The target was phage integration host factor.

Target sequence: MSKDKTMNRTDVARAISQYTGYRMKDVLAILQMEDEVITQAISQGISIKNHKLWKLNIKKKPEKVAWDGISKKTFIQPEKYVVKFVPLSRLKEAIDTYNEEND

Starting binder sequence: DEEDEEEDDEIFRRAEAEARRFASGENSELLRKYIEELRNSRDMSNKEIANIVVEAMLRLGVYDLDFVRAMLLAAIALRRRRRRD

The two are predicted to dock like this:
């Protein structure tokens, strides 16, 4: 049961508001604007780092020949950019703690 | 009211100081210009604020969310002052 808990944006904002004393309305606005900054930055080819927690890296995947299982033939998969989520040390440590408590 | 103004001024001051940690030399002047752009707009939408922050990221070469959060906090503090008028 505890493994199914998920915090949404409102839950995060409430925790921040309680911790800092900032109003919920202002915290929500900041979180929403941060999402907009991330989206706009990615659309412009900008990778983003959240210090020690994660990075969003934009990686170029080269053109390659791929198999289409439906048509039973190969096709050219064009070169494209993708976003890679890269967990960093603080997230790796956090999940290690959880694993230790659930071994 | 005067206490609210002082609180918003302190929030802005701390946010600006945090943002300045990411800029030195010529980049300090660029950052000052972006902060002034935030200060000079009375009716800036969330999307417009986000655009300014992204442009600042590109021009300063700063891609850290700590910088983004400092700029957004500064913008919110400035917007709160305007709405009291």
């Amino acid at each position: 049961m505890s493994k199914d808990k998920t915090m949404n944006r409102t839950d995060v904002a409430r925790a921040i508001s309680q911790y800092t004393g900032y109003r919920m309305k202002d915290v929500l606005a900041i979180l929403q604007m941060e999402d907009e900054v991330i989206t706009q930055a990615i659309s412009q080819g900008i990778s983003i780092k959240n210090h020690k927690l994660w990075k969003l890296n934009i990686k170029k995947k080269p053109e390659k020949v791929a198999w289409d299982g439906i048509s039973k033939k190969t096709f050219i998969q064009p070169e494209k950019y993708v976003v890679k989520f890269v967990p960093l040390s603080r997230l790796k440590e956090a999940i290690d703690t959880y694993n230790e408590e659930n071994d | 009211d005067e206490e609210d103004e002082e609180e918003d001024d302190e929030i802005f001051r701390r946010a600006e100081a945090e943002a300045r940690r990411f800029a030195s030399g010529e980049n300090s002047e660029l950052l000052r210009k972006y902060i002034e752009e935030l200060r000079n707009s009375r009716d800036m939408s969330n999307k417009e604020i986000a655009n300014i922050v992204v442009e600042a990221m590109l021009r300063l070469g700063v891609y850290d969310l700590d910088f983004v959060r400092a700029m957004l906090l500064a913008a919110i503090a400035l917007r709160r002052r305007r709405r009291r008028d």

All the structures and outcomes described here were computed from predictions of the binding interface, and none was measured.

## N51A in helix 3

After N51A, the binder was predicted to bind more tightly, and this variant became the incumbent. The binder's Asn51 had formed a hydrogen bond with the target's Gln40, which the smaller alanine only grazed. Losing a bond does not explain a gain, but alanine favors helices more than asparagine does and may have suited this position better.

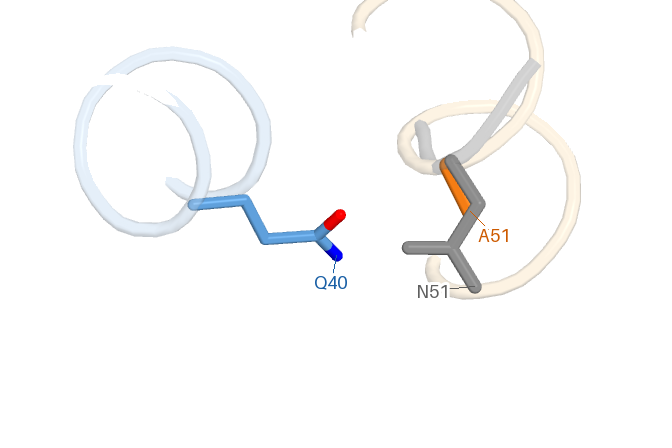
N51A beside the target's Gln40, with the old side chain in gray, the new one in orange and target residues in blue. In every panel, a dashed line is a polar contact in that particular model; the text follows the consensus of the predictions, so the two can differ.

## N46L in helix 3

The complex with the binder bearing N46L was predicted to be looser than with the incumbent, so the replacement was dropped. Both asparagine and leucine rested against the target's Met33. Leucine might seem the natural partner for a greasy methionine, but it found no new neighbors, and the contacts did not explain the setback.

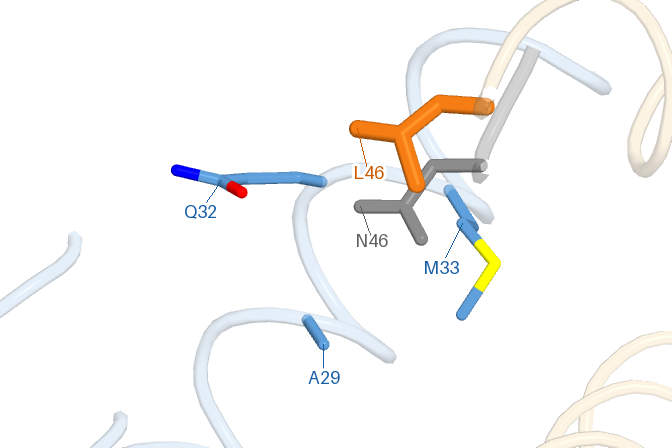
N46L with the target's Ala29, Gln32 and Met33.

## L72I/R83K in helix 4

In the model, L72I/R83K left the binder far worse at binding, with no reliable bound arrangement, and the incumbent stayed. The binder's Leu72 had lain against the target's Met33 and Glu34, while Arg83 sat near the similarly charged Arg23 and Lys25. Lysine keeps that charge, whereas isoleucine branches closer to the backbone than leucine and fits differently. That made position 72 the likelier culprit, though the pairing left the question open.

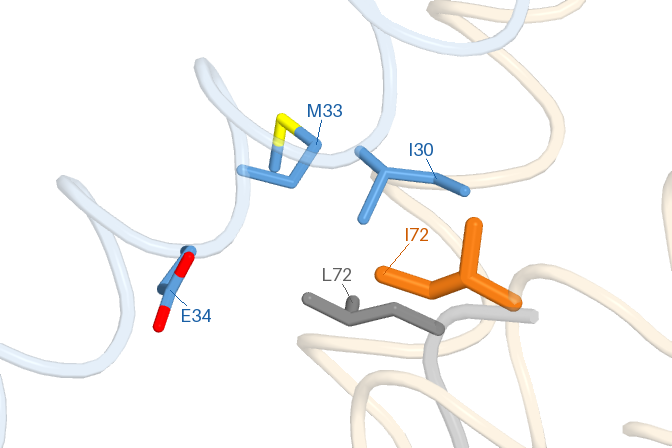
L72I with the target's Ile30, Met33 and Glu34.

## K47Y in helix 3

Following K47Y, the target was expected to be bound about as well as by the incumbent, and Lys47 was retained. The lysine had leaned on the target's Glu36, and tyrosine touched both Glu36 and Gln40. Elsewhere, the binder's Arg83 no longer sat close to the target's Lys25. Neither the wider contact nor the eased repulsion translated into a benefit.

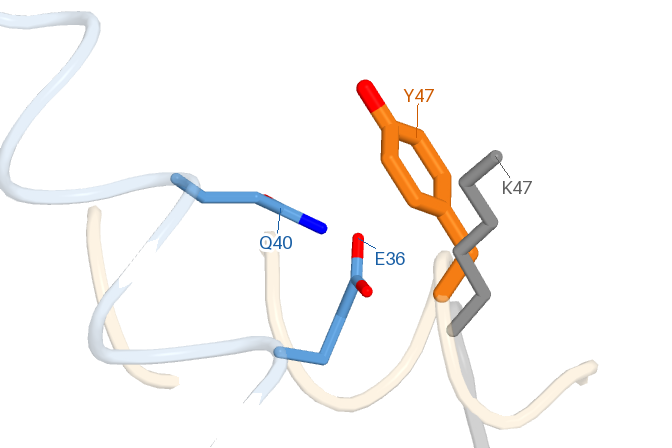
K47Y with the target's Glu36 and Gln40.

## L65E in helix 4

With L65E present, the binder's predicted hold loosened greatly, and the variant was discarded. Leu65 had nestled among the target's Glu34, Ile38, Ile48, Asn50 and Trp54, with its backbone hydrogen-bonded to that of Lys49. Glutamate kept the backbone bond and added a hydrogen bond to Asn50, while the binder's Arg69 lost its own bond to that residue.

The glutamate also lost touch with both isoleucines and brought a negative charge close to Glu34. Putting a carboxylate in a largely hydrophobic pocket, beside another carboxylate, probably cost far more than the new bond repaid.

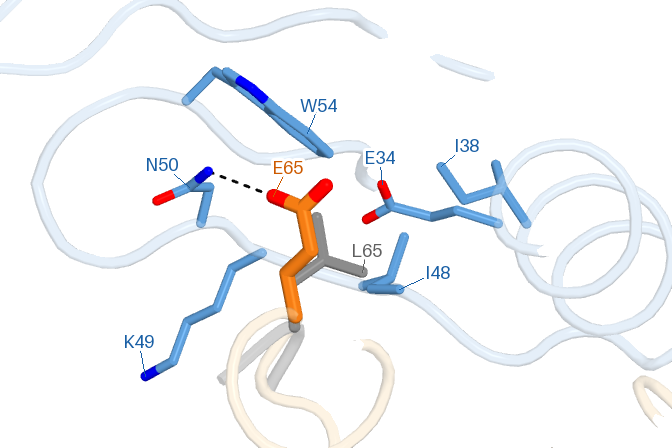
L65E with the target's Glu34, Ile38, Ile48, Lys49, Asn50 and Trp54.

## N46F in helix 3

After N46F, the binder was predicted to bind more tightly, making this the new incumbent, with Ala51 carried along. Where asparagine had met only the target's Met33, the phenylalanine ring also reached Ala29 and Gln32. Elsewhere, the binder's Ala51 gained a backbone hydrogen bond to the target's Gln40, and Leu73 settled against the target's Tyr22. Broader coverage or slightly different seating may have helped, but the contacts could not establish which mattered.

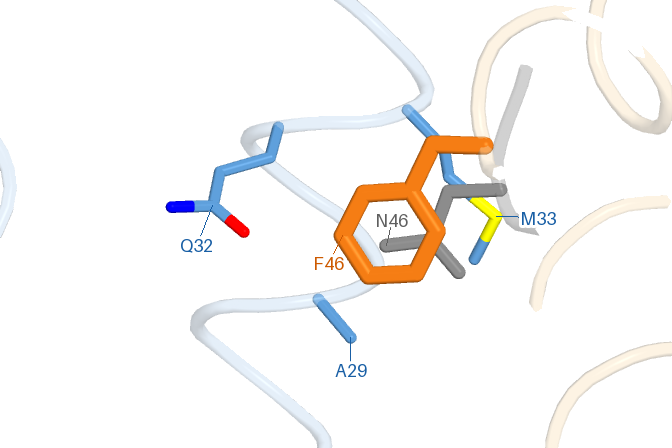
N46F with the target's Ala29, Gln32 and Met33.

## Y63N/L73I in the loop and helix 4

The modelled complex with the binder bearing Y63N/L73I was tighter than with the incumbent, and both replacements were carried forward. In the loop between helices 3 and 4, Tyr63 had rested on the target's Ile46. Asparagine instead lay against Ser47 and hydrogen-bonded to its backbone, preserving the existing backbone bond to Lys49. A short polar side chain is well suited to exposed backbone like this.

Meanwhile, Ile73 only brushed the target's Ile30, where leucine had contacted Tyr22 and Ile30, and the binder's Val54 gained contact with the target's Gln40. The new hydrogen bond was a plausible source of the gain, but neither replacement was tried alone.

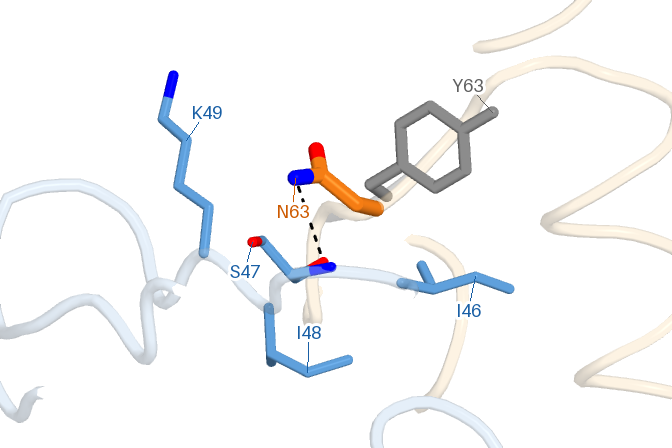
Y63N with the target's Ile46, Ser47, Ile48 and Lys49.

## F46N/V53F in helix 3

In the model, F46N/V53F made the binder much worse at binding, and the incumbent stood. Restoring asparagine at position 46 gave up the target's Ala29 and Gln32, while Phe53 contacted only Val37, just as valine had. On helix 4, Ile76 lost the target's Asp26 and Met33, and Arg69 stopped lying against Glu34. The bulky ring at 53 may have pushed the helices out of place, although its effect could not be separated from that of undoing an earlier gain.

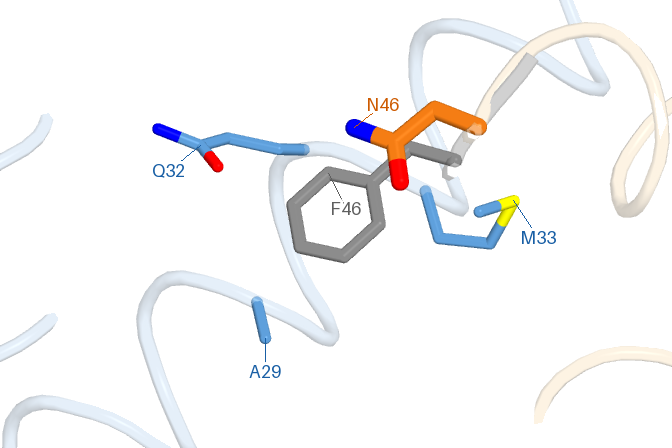
F46N with the target's Ala29, Gln32 and Met33.

## N63A/R80W in the loop and helix 4

Following N63A/R80W, the target was expected to be bound less well than by the incumbent, so neither replacement was kept. Ala63 preserved the backbone bond to the target's Lys49 but lost the contact and hydrogen bond with Ser47. Trp80 lay against the target's Tyr22 and Asp26 and removed the repulsion with Arg23, at the price of arginine's salt bridge to Asp26. Each replacement sacrificed a polar interaction, and either or both could have been responsible.

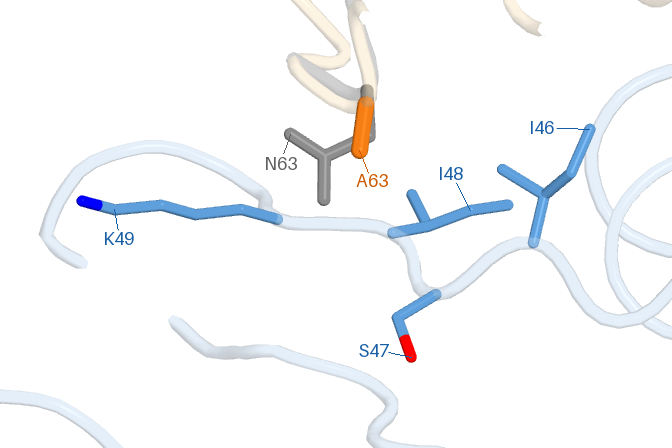
N63A with the target's Ile46, Ser47, Ile48 and Lys49.

## L72R in helix 4

With L72R present, the binder's predicted grip weakened sharply, no trustworthy complex emerged, and the variant was rejected. In the incumbent, Leu72 fitted against the target's Met33, Glu34 and Val37. Glu34 might look like an invitation to add a positive charge, but the binder's Arg69 already paired with it. A long, charged side chain was probably a poor fit between methionine and valine.

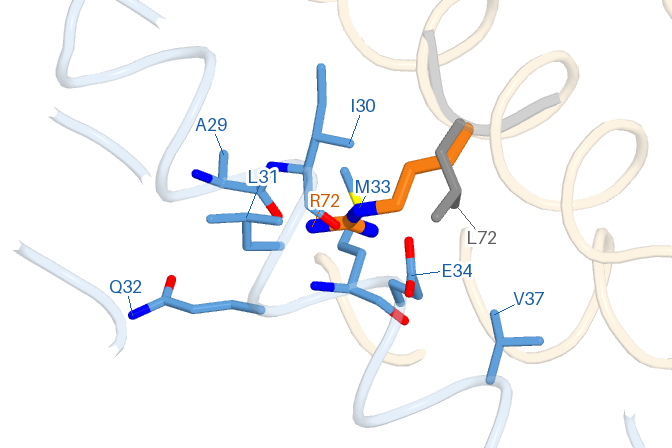
L72R, laid onto the earlier design's pose, with target residues including Ile30, Met33, Glu34 and Val37.

## V54M in helix 3

After V54M, the binder was predicted to bind far more loosely, and valine stayed. Val54 had contacted the target's Val37, Gln40 and Ala41. Methionine kept all of these and extended to Gln44, so lost contacts did not account for the result. The longer side chain may have been too large for a spot where the helices already met closely.

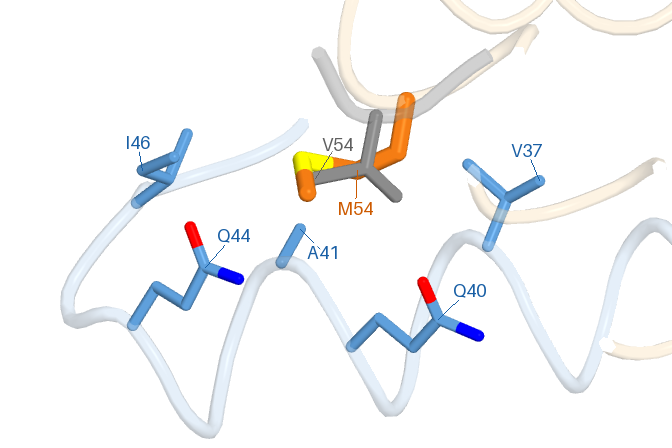
V54M with the target's Val37, Gln40, Ala41, Gln44 and Ile46.

## M44S in the loop before helix 3

The complex with the binder bearing M44S was predicted to be much the same as with the incumbent, which remained in place. Neither methionine nor serine made lasting contact with the target, consistent with a position outside the interface.

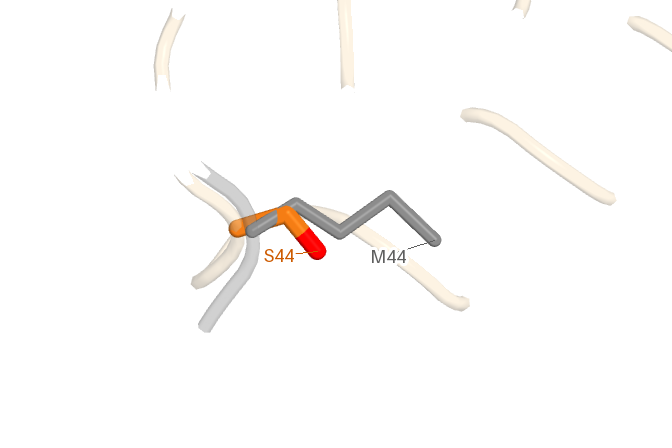
M44S, with no target residue close enough to be drawn.

## R83E in helix 4

In the model, R83E left the binder no better or worse at binding, and it was not adopted. The incumbent's Arg83 had no stable contact with the target, and glutamate only skimmed the target's Lys25. Opposite charges attract, but a glancing encounter at the end of a helix, probably screened by water, seemed to be worth little.

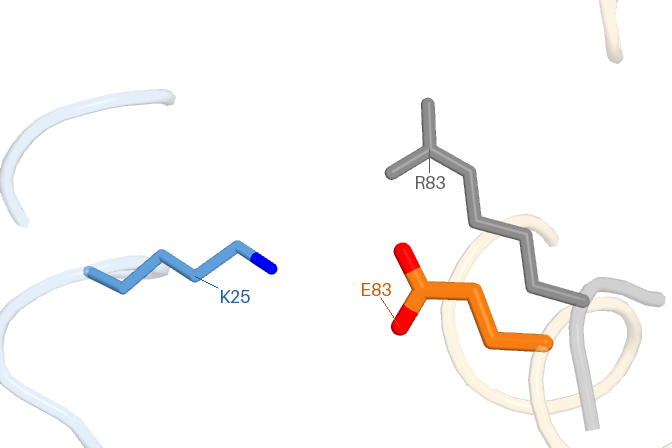
R83E with the target's Lys25.

## L58E in helix 3

Following L58E, the target was expected to be bound roughly as well as before, and the incumbent kept Leu58. Leucine had rested on the target's Ile46, whereas glutamate made only faint contact with Gln44 and Ile46. Unlike position 65, this site accepted a negative charge, perhaps because it lay at the rim, where a carboxylate could turn toward water.

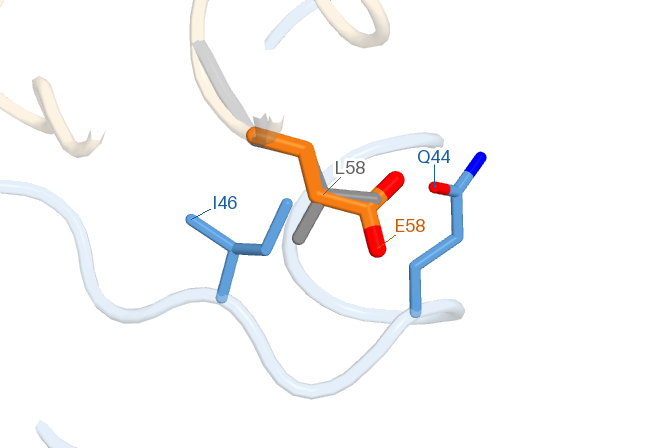
L58E with the target's Gln44 and Ile46.

## A50M/L65M in helices 3 and 4

With A50M/L65M present, the binder's modelled hold loosened greatly, and both replacements were dropped. Met65 kept leucine's pocket contacts and also lay against the target's Lys49. Met50 touched the target's Glu36 and Val37, as the much smaller alanine had.

Along helix 3, however, Phe46 lost the target's Gln32, Val54 lost Ala41, and the Lys47 backbone lost a hydrogen bond to Gln40. This pattern suggested that Met50 wedged the helix away, though no variant isolated it.

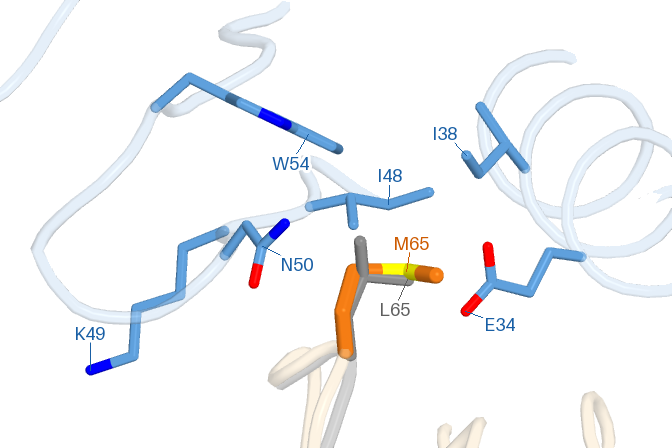
L65M with the target's Glu34, Ile38, Ile48, Lys49, Asn50 and Trp54.

## M57Q/V68L in helices 3 and 4

After M57Q/V68L, the binder was predicted to bind far more weakly, with no dependable placement on the target, so the incumbent stayed. Met57 had lightly touched the target's Val37, Ala41, Ile46 and Ile48, and Val68 had sat against Val37. One replacement brought a polar amide to this hydrophobic patch and the other added bulk. Either might have disrupted the interface or the packing of the binder's own helices.

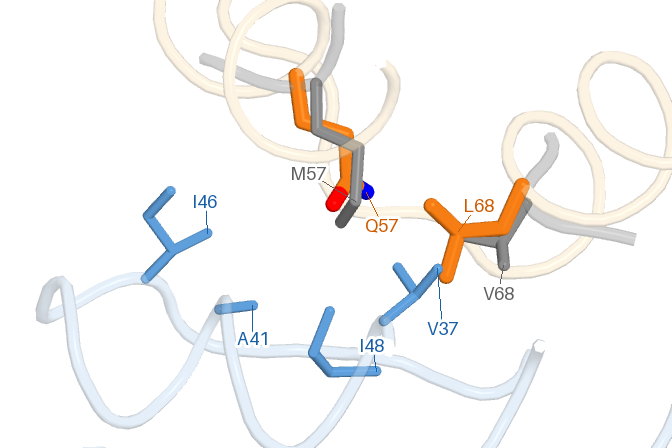
M57Q/V68L with the target's Val37, Ala41, Ile46 and Ile48.

## D64E/L65F in the loop and helix 4

The predicted complex with the binder bearing D64E/L65F was about as tight as with the incumbent, and the pair was not kept. Asp64 had just reached the target's Lys49, and glutamate brushed Lys49 and His51. Phe65 reproduced leucine's contacts, including the target's Ile38, Ile48 and Trp54 and the backbone bond to Lys49. The pocket apparently had room for an aromatic ring, at least alongside Glu64.

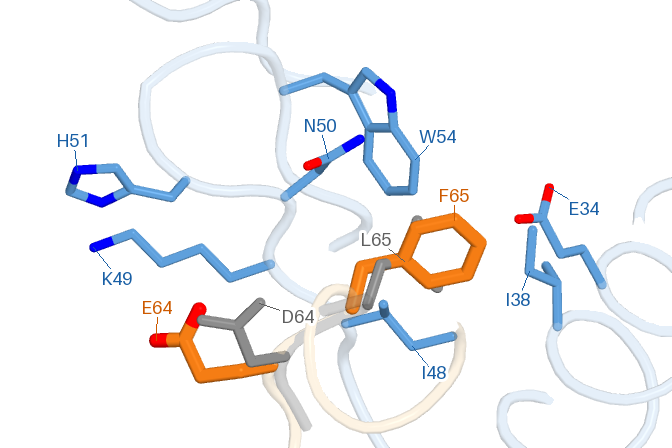
D64E/L65F with target residues including Ile38, Ile48, Lys49, His51 and Trp54.

## F46E in helix 3

In the model, F46E left binding about unchanged, and Phe46 was retained. Glutamate contacted the target's Met33 but gave up Ala29 and Gln32, so the ring's extra reach was evidently not essential. With leucine faring worse than asparagine and glutamate matching phenylalanine, hydrophobicity alone could not explain this position.

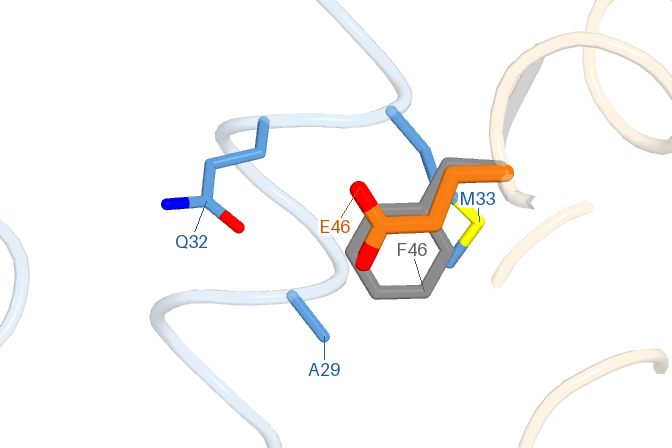
F46E with the target's Ala29, Gln32 and Met33.

## What the target wanted

The best design overall carried N46F/N51A/Y63N/L73I. It was predicted to bind far better than the starting binder, with a confidently modelled interface.

Final binder sequence: DEEDEEEDDEIFRRAEAEARRFASGENSELLRKYIEELRNSRDMSFKEIAAIVVEAMLRLGVNDLDFVRAMLIAAIALRRRRRRD

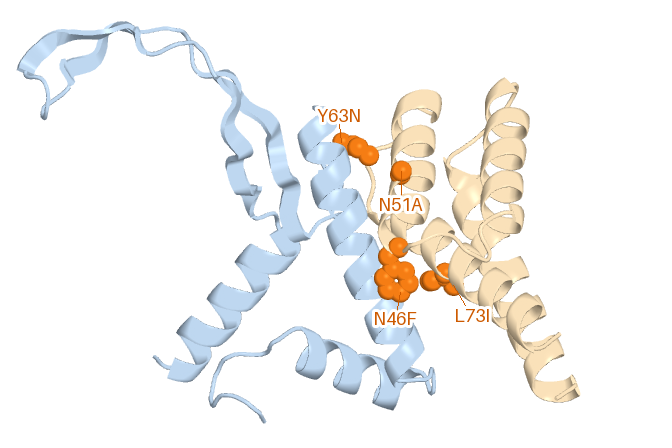
The final complex, with the target in pale blue, the binder in pale orange and side chains that differ from the start as orange spheres.

The predictions favored a close hydrophobic fit around the target's Met33 and Val37, supplied by the binder's Ile49, Ala50, Val53, Val54, Val68, Leu72 and Ile76. Compact side chains seemed best at 50, 53, 54 and 68. Every variant enlarging one of them fared far worse, although only V54M was tested alone. Leucine was preferred at 72, while the pocket formed by the target's Ile38, Ile48 and Trp54 took leucine or phenylalanine at binder position 65.

Around this core, the favored design joined its loop to the target's Ser47 and Lys49 through Asn63 and backbone hydrogen bonds. It also paired Arg69 with the target's Glu34 and Arg80 with Asp26. Alanine was preferred to asparagine at binder position 51, and phenylalanine or glutamate served at 46. Positions 44, 47, 58 and 83 tolerated the replacements tried without benefiting.

Above all, the predictions argued against a charge at 65 or 72, and against added bulk where the helices already met closely, even when it brought extra contacts.